User: What surface does this 82-residue minibinder cover on its target, an acyl-CoA thioester hydrolase from Nannocystis?

Target: MARTPRLTRSPARELRLGVKLRVIYADTDQMGVVYHGTYARYLEAARVEFMRDAGQTYADVEAAGYALPLTDLQISYLSPARYDDILSVMVGVVEIGYARLILGYHVLVAPGDRKGLGQPLTIAFAETCHCCIARADGRPARFPGPLRAALANLAPEGDD

Starting binder: MAEVEQTVPENEAVVDLDRSSDLDAVAEEVLKKFPDFAKKLGASGYANLTVRVRNVGGDPNFEKIAVKALNLADRIREEARQ

Modelled complex:
Amino acid sequence: MARTPRLTRSPARELRLGVKLRVIYADTDQMGVVYHGTYARYLEAARVEFMRDAGQTYADVEAAGYALPLTDLQISYLSPARYDDILSVMVGVVEIGYARLILGYHVLVAPGDRKGLGQPLTIAFAETCHCCIARADGRPARFPGPLRAALANLAPEGDD
Amino acid sequence: MAEVEQTVPENEAVVDLDRSSDLDAVAEEVLKKFPDFAKKLGASGYANLTVRVRNVGGDPNFEKIAVKALNLADRIREEARQ
């Protein structure tokens, strides 16, 4: 079994709010602590809204004949989220390649989003890796133009 | 919107899983190698934990497998509390 590099800070330089969501009992164990696996759903919800806000939904990508399957998932857990917390799931672009997209996430509770919390509390950092494929044959494909443009506007590219 | 940076403590436990991993065997090995990890998880806290899951072989059910792998920490926590 190989060790994986740990995340020590936000994996993306620039983050946007993907989603705010309230932790419900269905997310938690008997002590009100969110299950580790539940975070995958939080990340998905956030990246869906992140892409929508950039002007390209997953439905748009699929209608153009492409898909962005998940190829890797990495989560670093720092503090547990708890029942009734409001989570902010921040998303940003780490890397855009020919067909490869890496998104970074910062899951936190803002002040006031947990009773008695006076300063932000980091819950987790994460990365997801995705590969653009053509739906017709399942092979890697270059990002379609509108998607590439939307992603480029979200990433630091150089001169403004 | 401010970016909040929080460093991972030195006693971090790191688990790297793939589709072929025997999750029960991995849980036993983690508990053996990292006794403080089990104690922190068993005390209703989180150890600083990193889980990485890769879609080796392109399984269409990858996300479900990844959720099971992420839940390994919950299984370790339950075992440590007993």
């Amino acid at each position: 079994m190989a060790r994986t590099p740990r995340l020590t800070r936000s994996p993306a330089r620039e983050l946007r709010l993907g989603v705010k969501l309230r932790v419900i009992y269905a997310d938690t164990d008997q002590m009100g602590v969110v299950y580790h696996g539940t975070y995958a759903r939080y990340l998905e919800a956030a990246r869906v809204e992140f892409m929508r806000d950039a002007g390209q939904t997953y439905a748009d990508v699929e209608a153009a004949g492409y898909a962005l399957p998940l190829t890797d998932l990495q989560i670093s857990y720092l503090s547990p989220a708890r029942y009734d917390d409001i989570l902010s799931v921040m998303v940003g672009v780490v890397e855009i390649g020919y067909a490869r997209l890496i998104l970074g996430y910062h899951v936190l509770v803002a002040p006031g989003d947990r009773k008695g919390l006076g300063q932000p509390l980091t819950i987790a950092f994460a990365e997801t890796c995705h590969c653009c494929i053509a739906r017709a044959d399942g092979r890697p494909a270059r990002f379609p133009g509108p998607l590439r443009a939307a992603l480029a506007n979200l990433a630091p590219e150089g001169d403004d | 919107m401010a970016e909040v940076e929080q460093t991972v403590p030195e006693n971090e436990a790191v688990v790297d899983l793939d589709r072929s991993s025997d999750l029960d065997a991995v849980a036993e090995e983690v508990l053996k190698k990292f006794p403080d990890f089990a104690k922190k998880l068993g005390a209703s806290g989180y150890a600083n934990l990193t889980v990485r899951v890769r879609n080796v072989g392109g399984d269409p059910n990858f996300e479900k497998i990844a959720v099971k792998a992420l839940n390994l920490a919950d299984r370790i926590r339950e075992e440590a509390r007993q």

Model: It covers an exposed strand edge, target T71 to Y77, and a neighbouring patch around target H36 and G37. The binder's third strand pairs with that edge through backbone hydrogen bonds, while its third helix lies across the patch. All structures and outcomes here are model predictions, untested by experiment.

User: The first step is L49I. Binder L49, in the third strand, rests against target H36 and Y77 and pairs with the latter's backbone. Might the variant be expected to bind more poorly?

Model: No; it should bind far better, and it becomes the working design. I49 keeps the backbone bond but comes away from target H36. Isoleucine branches close to the backbone and favors strands, so it may steady the pairing.

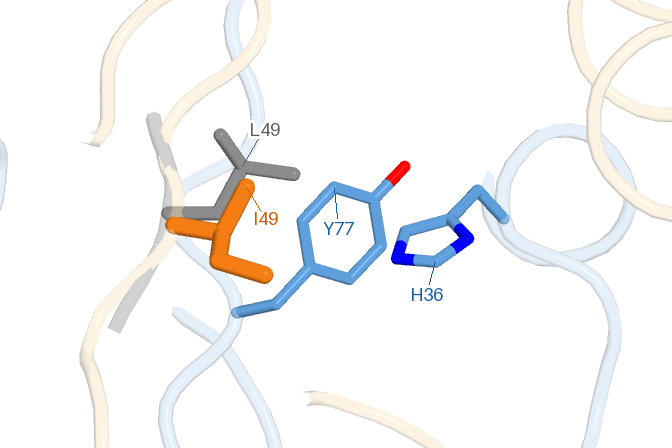
L49I beside target H36 and Y77, with the old side chain gray, the new one orange and target residues blue. Dashes in these pictures mark polar contacts in a single prediction; a bond that most other predictions lack is treated as absent in the text.

User: Binder F37 touches target H36, L41 grazes it, R54 meets target D72, and D74 hydrogen-bonds to target H36. How would F37Y/L41Y/R54H/D74F fare?

Model: Likely worse than the working design. The binder shifts, with Y37 bonding to target H36 and H54 to target T71 and D72. F74 still touches target H36 but cannot supply aspartate's hydrogen bonds. That loss may matter, though no edit is isolated.

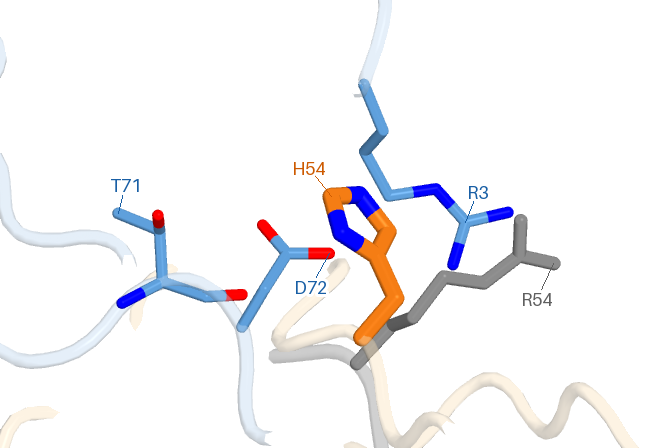
R54H with target R3, T71 and D72.

User: Binder A25 and R77 now have no lasting contacts, loop residue N48 brushes target Y77 and L78, and V67 sits against target G37. Does A25E/N48G/V67A/R77Y bind less well?

Model: No, it is predicted to bind better, and all four edits are carried forward. A67 still meets target G37, while a shift brings binder F62 onto target D72 and E63 onto target A40. Alanine may let the helix settle closer, and glycine may ease the loop, but this step cannot separate them.

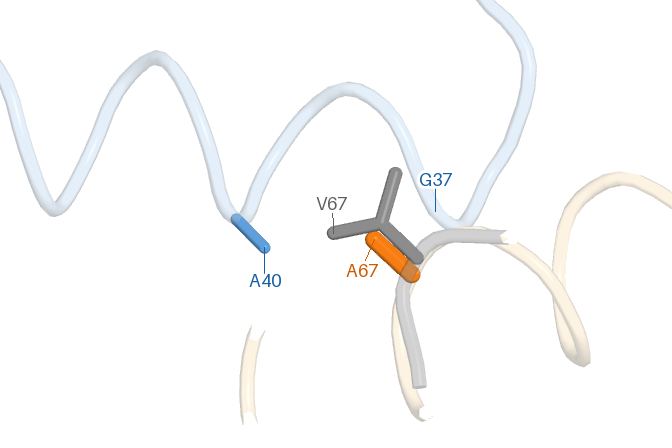
V67A with target G37 and A40.

User: Binder Y46, in a loop, currently lacks a consistent partner. E63 touches target A40 and L70, forms a salt bridge with target R47 and lies near target E44. Does Y46R/E63D sacrifice binding strength?

Model: Yes, predicted strength falls. R46 gains a salt bridge to target D29, while D63 gives up its own and sits against target P69 and L70. The binder moves, and its F37, F62 and A67 lose contacts, perhaps outweighing the gain.

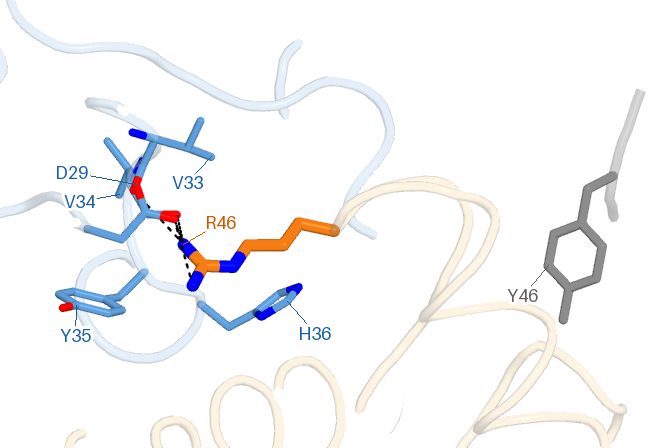
Y46R with target D29, Y35 and H36, the old binder overlaid on the new pose.

User: Neither binder E12, in the second strand, nor loop residue A47 keeps hold of the target. What is your best estimate for E12A/A47V?

Model: It weakens binding greatly, by this estimate. Neither new residue engages the target. Binder N71 loses a hydrogen bond to target T38 and Y46 reaches target S79 and P80, which hardly explains so large a drop.

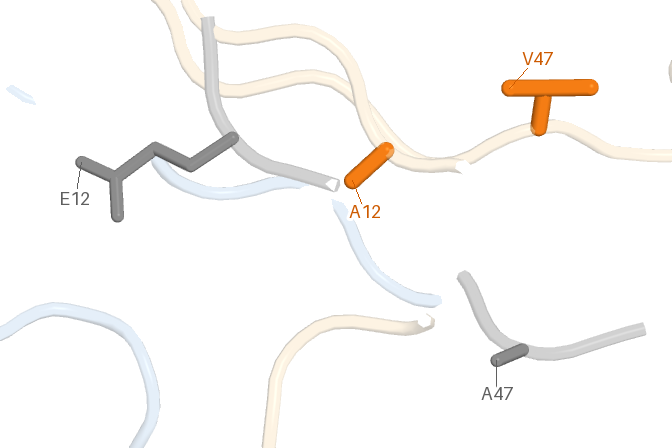
E12A/A47V, the old binder overlaid on the new pose, with no target residue near enough to draw.

User: In the binder's first strand, Q6 skims target R6 and T8, and V8 has no regular partner. I49 now leans on target Y77, and E78 lies near the similarly charged target D29. Might Q6T/V8Y/I49F/E78R bind more poorly?

Model: Yes, poorer binding is expected, even though R78 turns a repulsion into a salt bridge with target D29. T6 and Y8 stay clear, while F49 presses on target H36 and Y77. Like leucine, phenylalanine reaches that histidine and may crowd it, but the other edits could contribute.

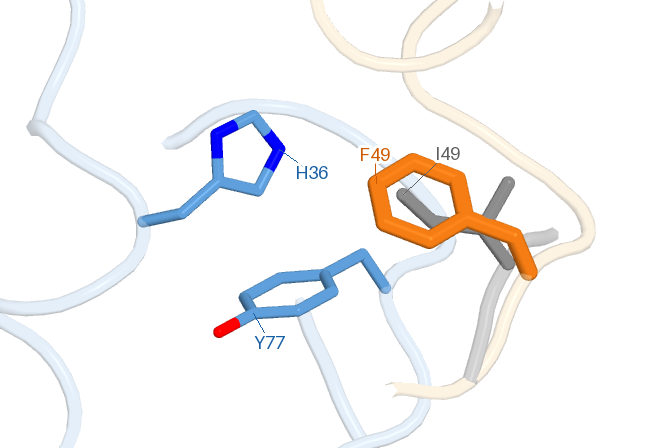
I49F with target H36 and Y77.

User: Were the binder to carry only Y46R, replacing that unengaged loop tyrosine, how would it fare?

Model: Likely far worse than the working design. R46 again pairs with target D29 and lies along target V33, Y35 and H36. But the binder shifts, breaking the salt bridge from its R52 to target D72 and pulling its F37 off target H36. The new attraction seems to come at the expense of the wider fit.

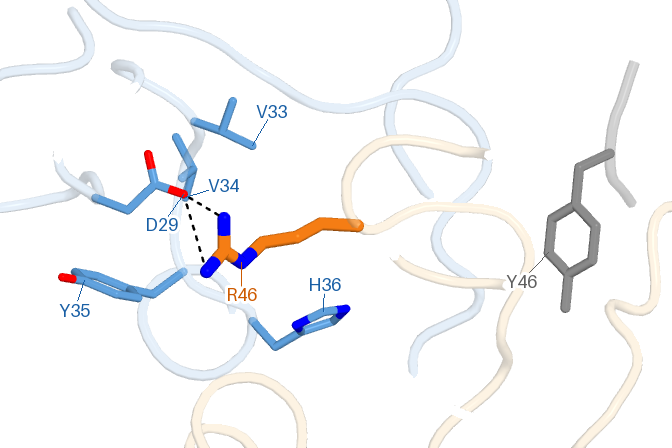
Y46R with target D29, V33, Y35 and H36, the old binder overlaid on the new pose.

User: Binder P9 and A47 both sit in loops without sustained target contact. Does P9G/A47V bind less well?

Model: Yes, much less well in the prediction. Neither replacement finds a partner, and the binder moves, again separating its R52 from target D72. Trading rigid proline for flexible glycine might loosen the fold, though valine may share the blame.

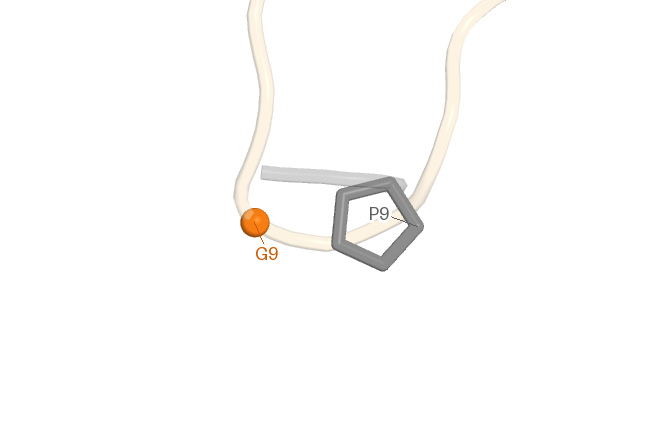
P9G, the old binder overlaid on the new pose, with no target residue in drawing range.

User: The next step joins A47V, away from the target, with E63D, at the glutamate paired with target R47. Does A47V/E63D sacrifice strength?

Model: Yes, modelled strength is lost. D63 only grazes target L70, and binder I49 and V51 both slip off target Y77. The helix and strand appear less snugly seated.

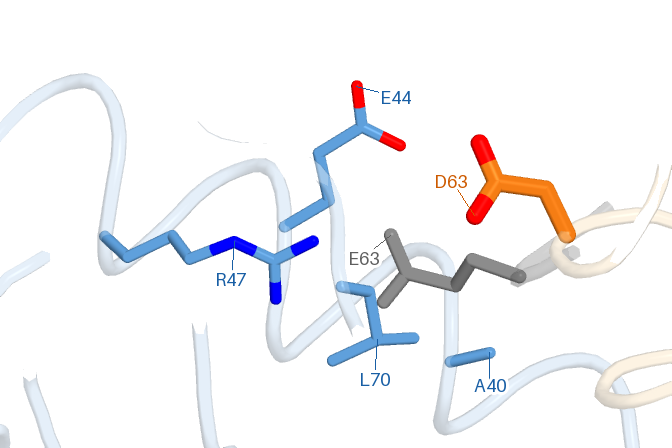
E63D with target A40, E44, R47 and L70.

User: Binder I49 and V51 pair with the backbones of target Y77 and I75, respectively, and both rest on that tyrosine. Would you estimate that I49F/V51M strengthens, weakens or preserves binding?

Model: Weakens, by this estimate. Both backbone bonds survive, but F49 reaches target H36 and M51 leaves target Y77. Compact, beta-branched side chains probably suit this strand better than a large ring and a flexible chain.

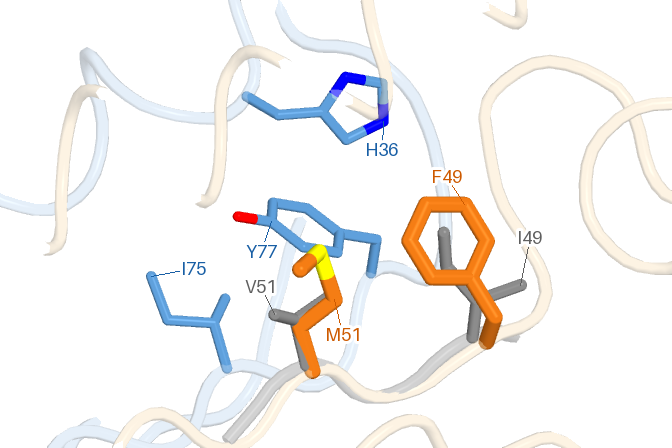
I49F/V51M with target H36, I75 and Y77.

User: Might A47V alone bind more poorly, given that the alanine has no stable contact?

Model: Yes, poorer binding is expected. V47 makes none either, yet binder F37, V51 and R52 lose interactions with target H36, Y77 and D72, respectively. Valine may restrict the loop entering the paired strand, consistent with every variant carrying it faring worse.

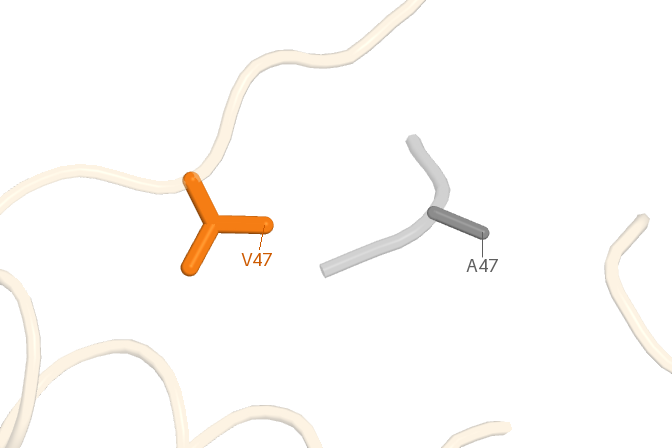
A47V, the old binder overlaid on the new pose, with no target residue close enough to show.

User: Binder V8 is off the interface, whereas D74 nestles against target Y35 and H36, bonding to the histidine's backbone and side chain. How would V8S/D74Y fare?

Model: Likely far worse. S8 stays clear, and Y74 bonds to target D29 but loses both hydrogen bonds to target H36 as the binder shifts. As with phenylalanine, a bulky ring seems a poor substitute for aspartate, although V8S could also unsettle the fold.

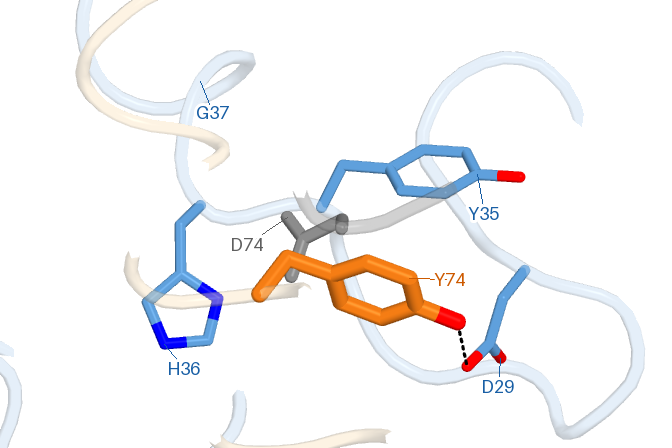
D74Y with target D29, Y35, H36 and G37.

User: E63D/D74S shortens two binder helix residues, the partners of target R47 and H36. Does it bind less well?

Model: Yes, far less well, as computed. S74 keeps the hydrogen bonds to target H36 but loses the packing there and on target Y35. D63 loses its salt bridge while staying near the negative target E44. Hydrogen bonds alone may not suffice at position 74, though the uncompensated repulsion is another candidate.

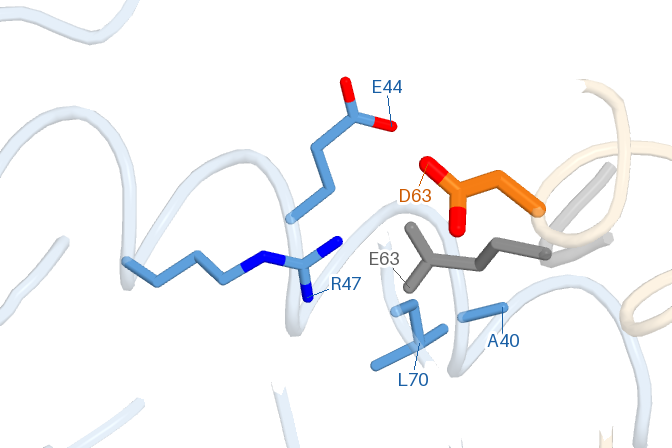
E63D alongside target A40, E44, R47 and L70.

User: Binder G48 only brushes target Y77. Does G48N, restoring the original asparagine, sacrifice strength?

Model: Yes, a great deal of predicted strength. N48 merely skims target Y77 and L78, but the binder shifts and its F37, V51 and R52 lose interactions. This isolates glycine as important to the working design, probably because it permits a backbone bend that asparagine adopts less readily.

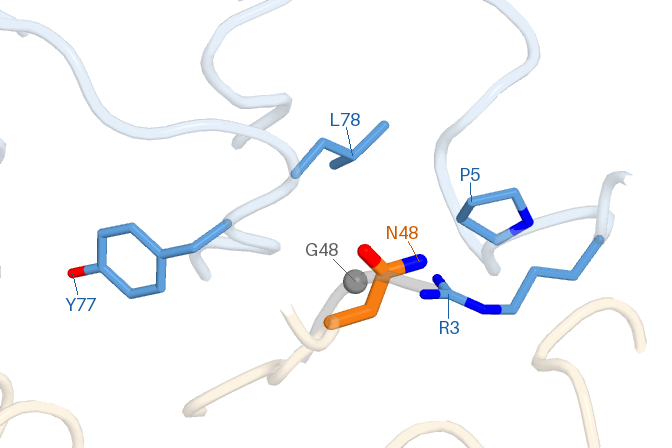
G48N with target R3, P5, Y77 and L78.

User: Binder Q6 lightly touches target R6 and T8, while E63 contacts target A40, L70 and R47 near target E44. What is your best estimate for Q6F/E63D?

Model: It strengthens binding, by this estimate, and both edits join the working design. D63 hydrogen-bonds to the backbone of target L70. F6 has no lasting partner, but in the shifted pose binder E5 bonds to target T4 and T7 meets target R3. Either region could explain the gain. E63D also appears in three losing combinations, so it cannot take the credit by itself.

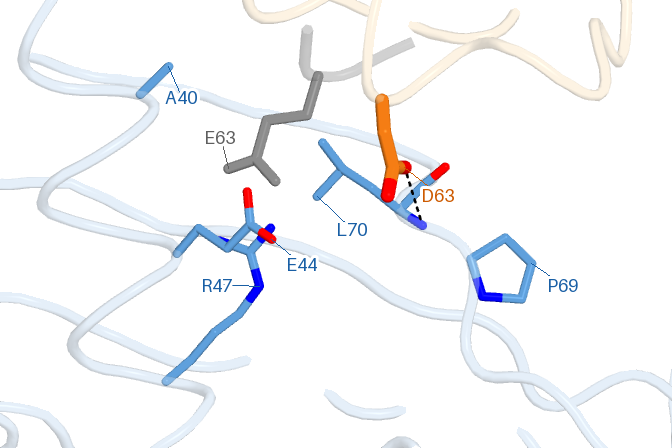
E63D with target A40, E44, R47, P69 and L70.

User: Might D63H bind more poorly, given that aspartate's bond to the backbone of target L70?

Model: No; predicted binding is similar, and the working design keeps D63. H63 loses the bond and only grazes target L70, suggesting that this bond is dispensable. Binder E78 also moves away from target D29, which might offset a small loss.

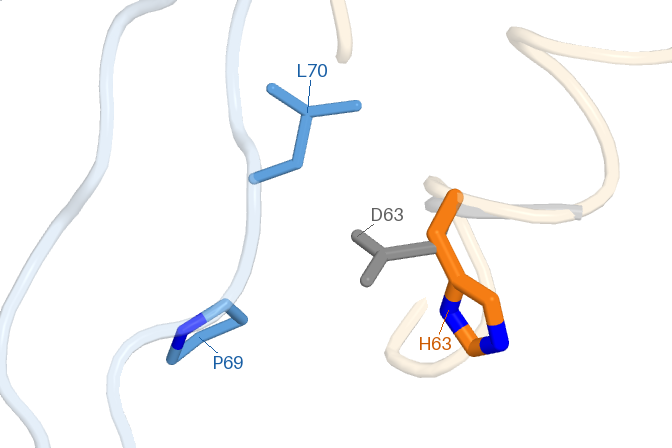
D63H with target P69 and L70.

User: Which design comes out best overall?

Model: The one carrying Q6F/A25E/N48G/L49I/E63D/V67A/R77Y. It is predicted to bind far better than the start, with a confidently modelled interface.

Final binder: MAEVEFTVPENEAVVDLDRSSDLDEVAEEVLKKFPDFAKKLGASGYAGITVRVRNVGGDPNFDKIAAKALNLADRIYEEARQ

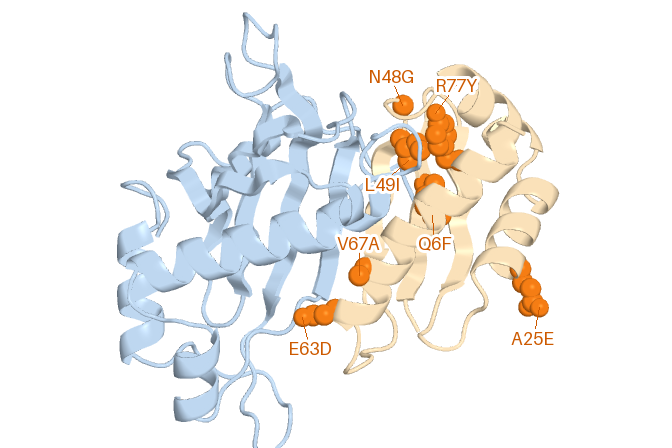
The whole final complex, with the target pale blue, the binder pale orange and side chains that differ from the start as orange spheres.

User: What does this target want from a binder?

Model: The predictions favor a well-seated strand, with binder I49, V51, V53 and N55 pairing with the backbones of target Y77, I75, L73 and T71. Isoleucine at 49 is the clearest single gain, and valine seems suited to 51. Alongside them, binder T50 offers a hydroxyl to target S76 and R52 a positive charge to target D72.

In the preceding loop, they favor small residues, alanine at 47 and glycine at 48, plus tyrosine at 46, which in the final model lies against target V33, H36, Y77 and P80. On the helix, hydrophobic binder F62 covers target L70 to D72, and binder L70 covers target G37, A40, L73 and I75, though neither is varied. Aspartate at 74 provides both packing and hydrogen bonds at target H36, while position 63 accepts aspartate or histidine.

The predictions argue against arginine at 46, valine at 47 and asparagine at 48. Less certainly, since these edits come in combinations, they disfavor phenylalanine at 49, methionine at 51 and replacing D74. They also caution against gaining one salt bridge at the cost of displacing the rest of the interface.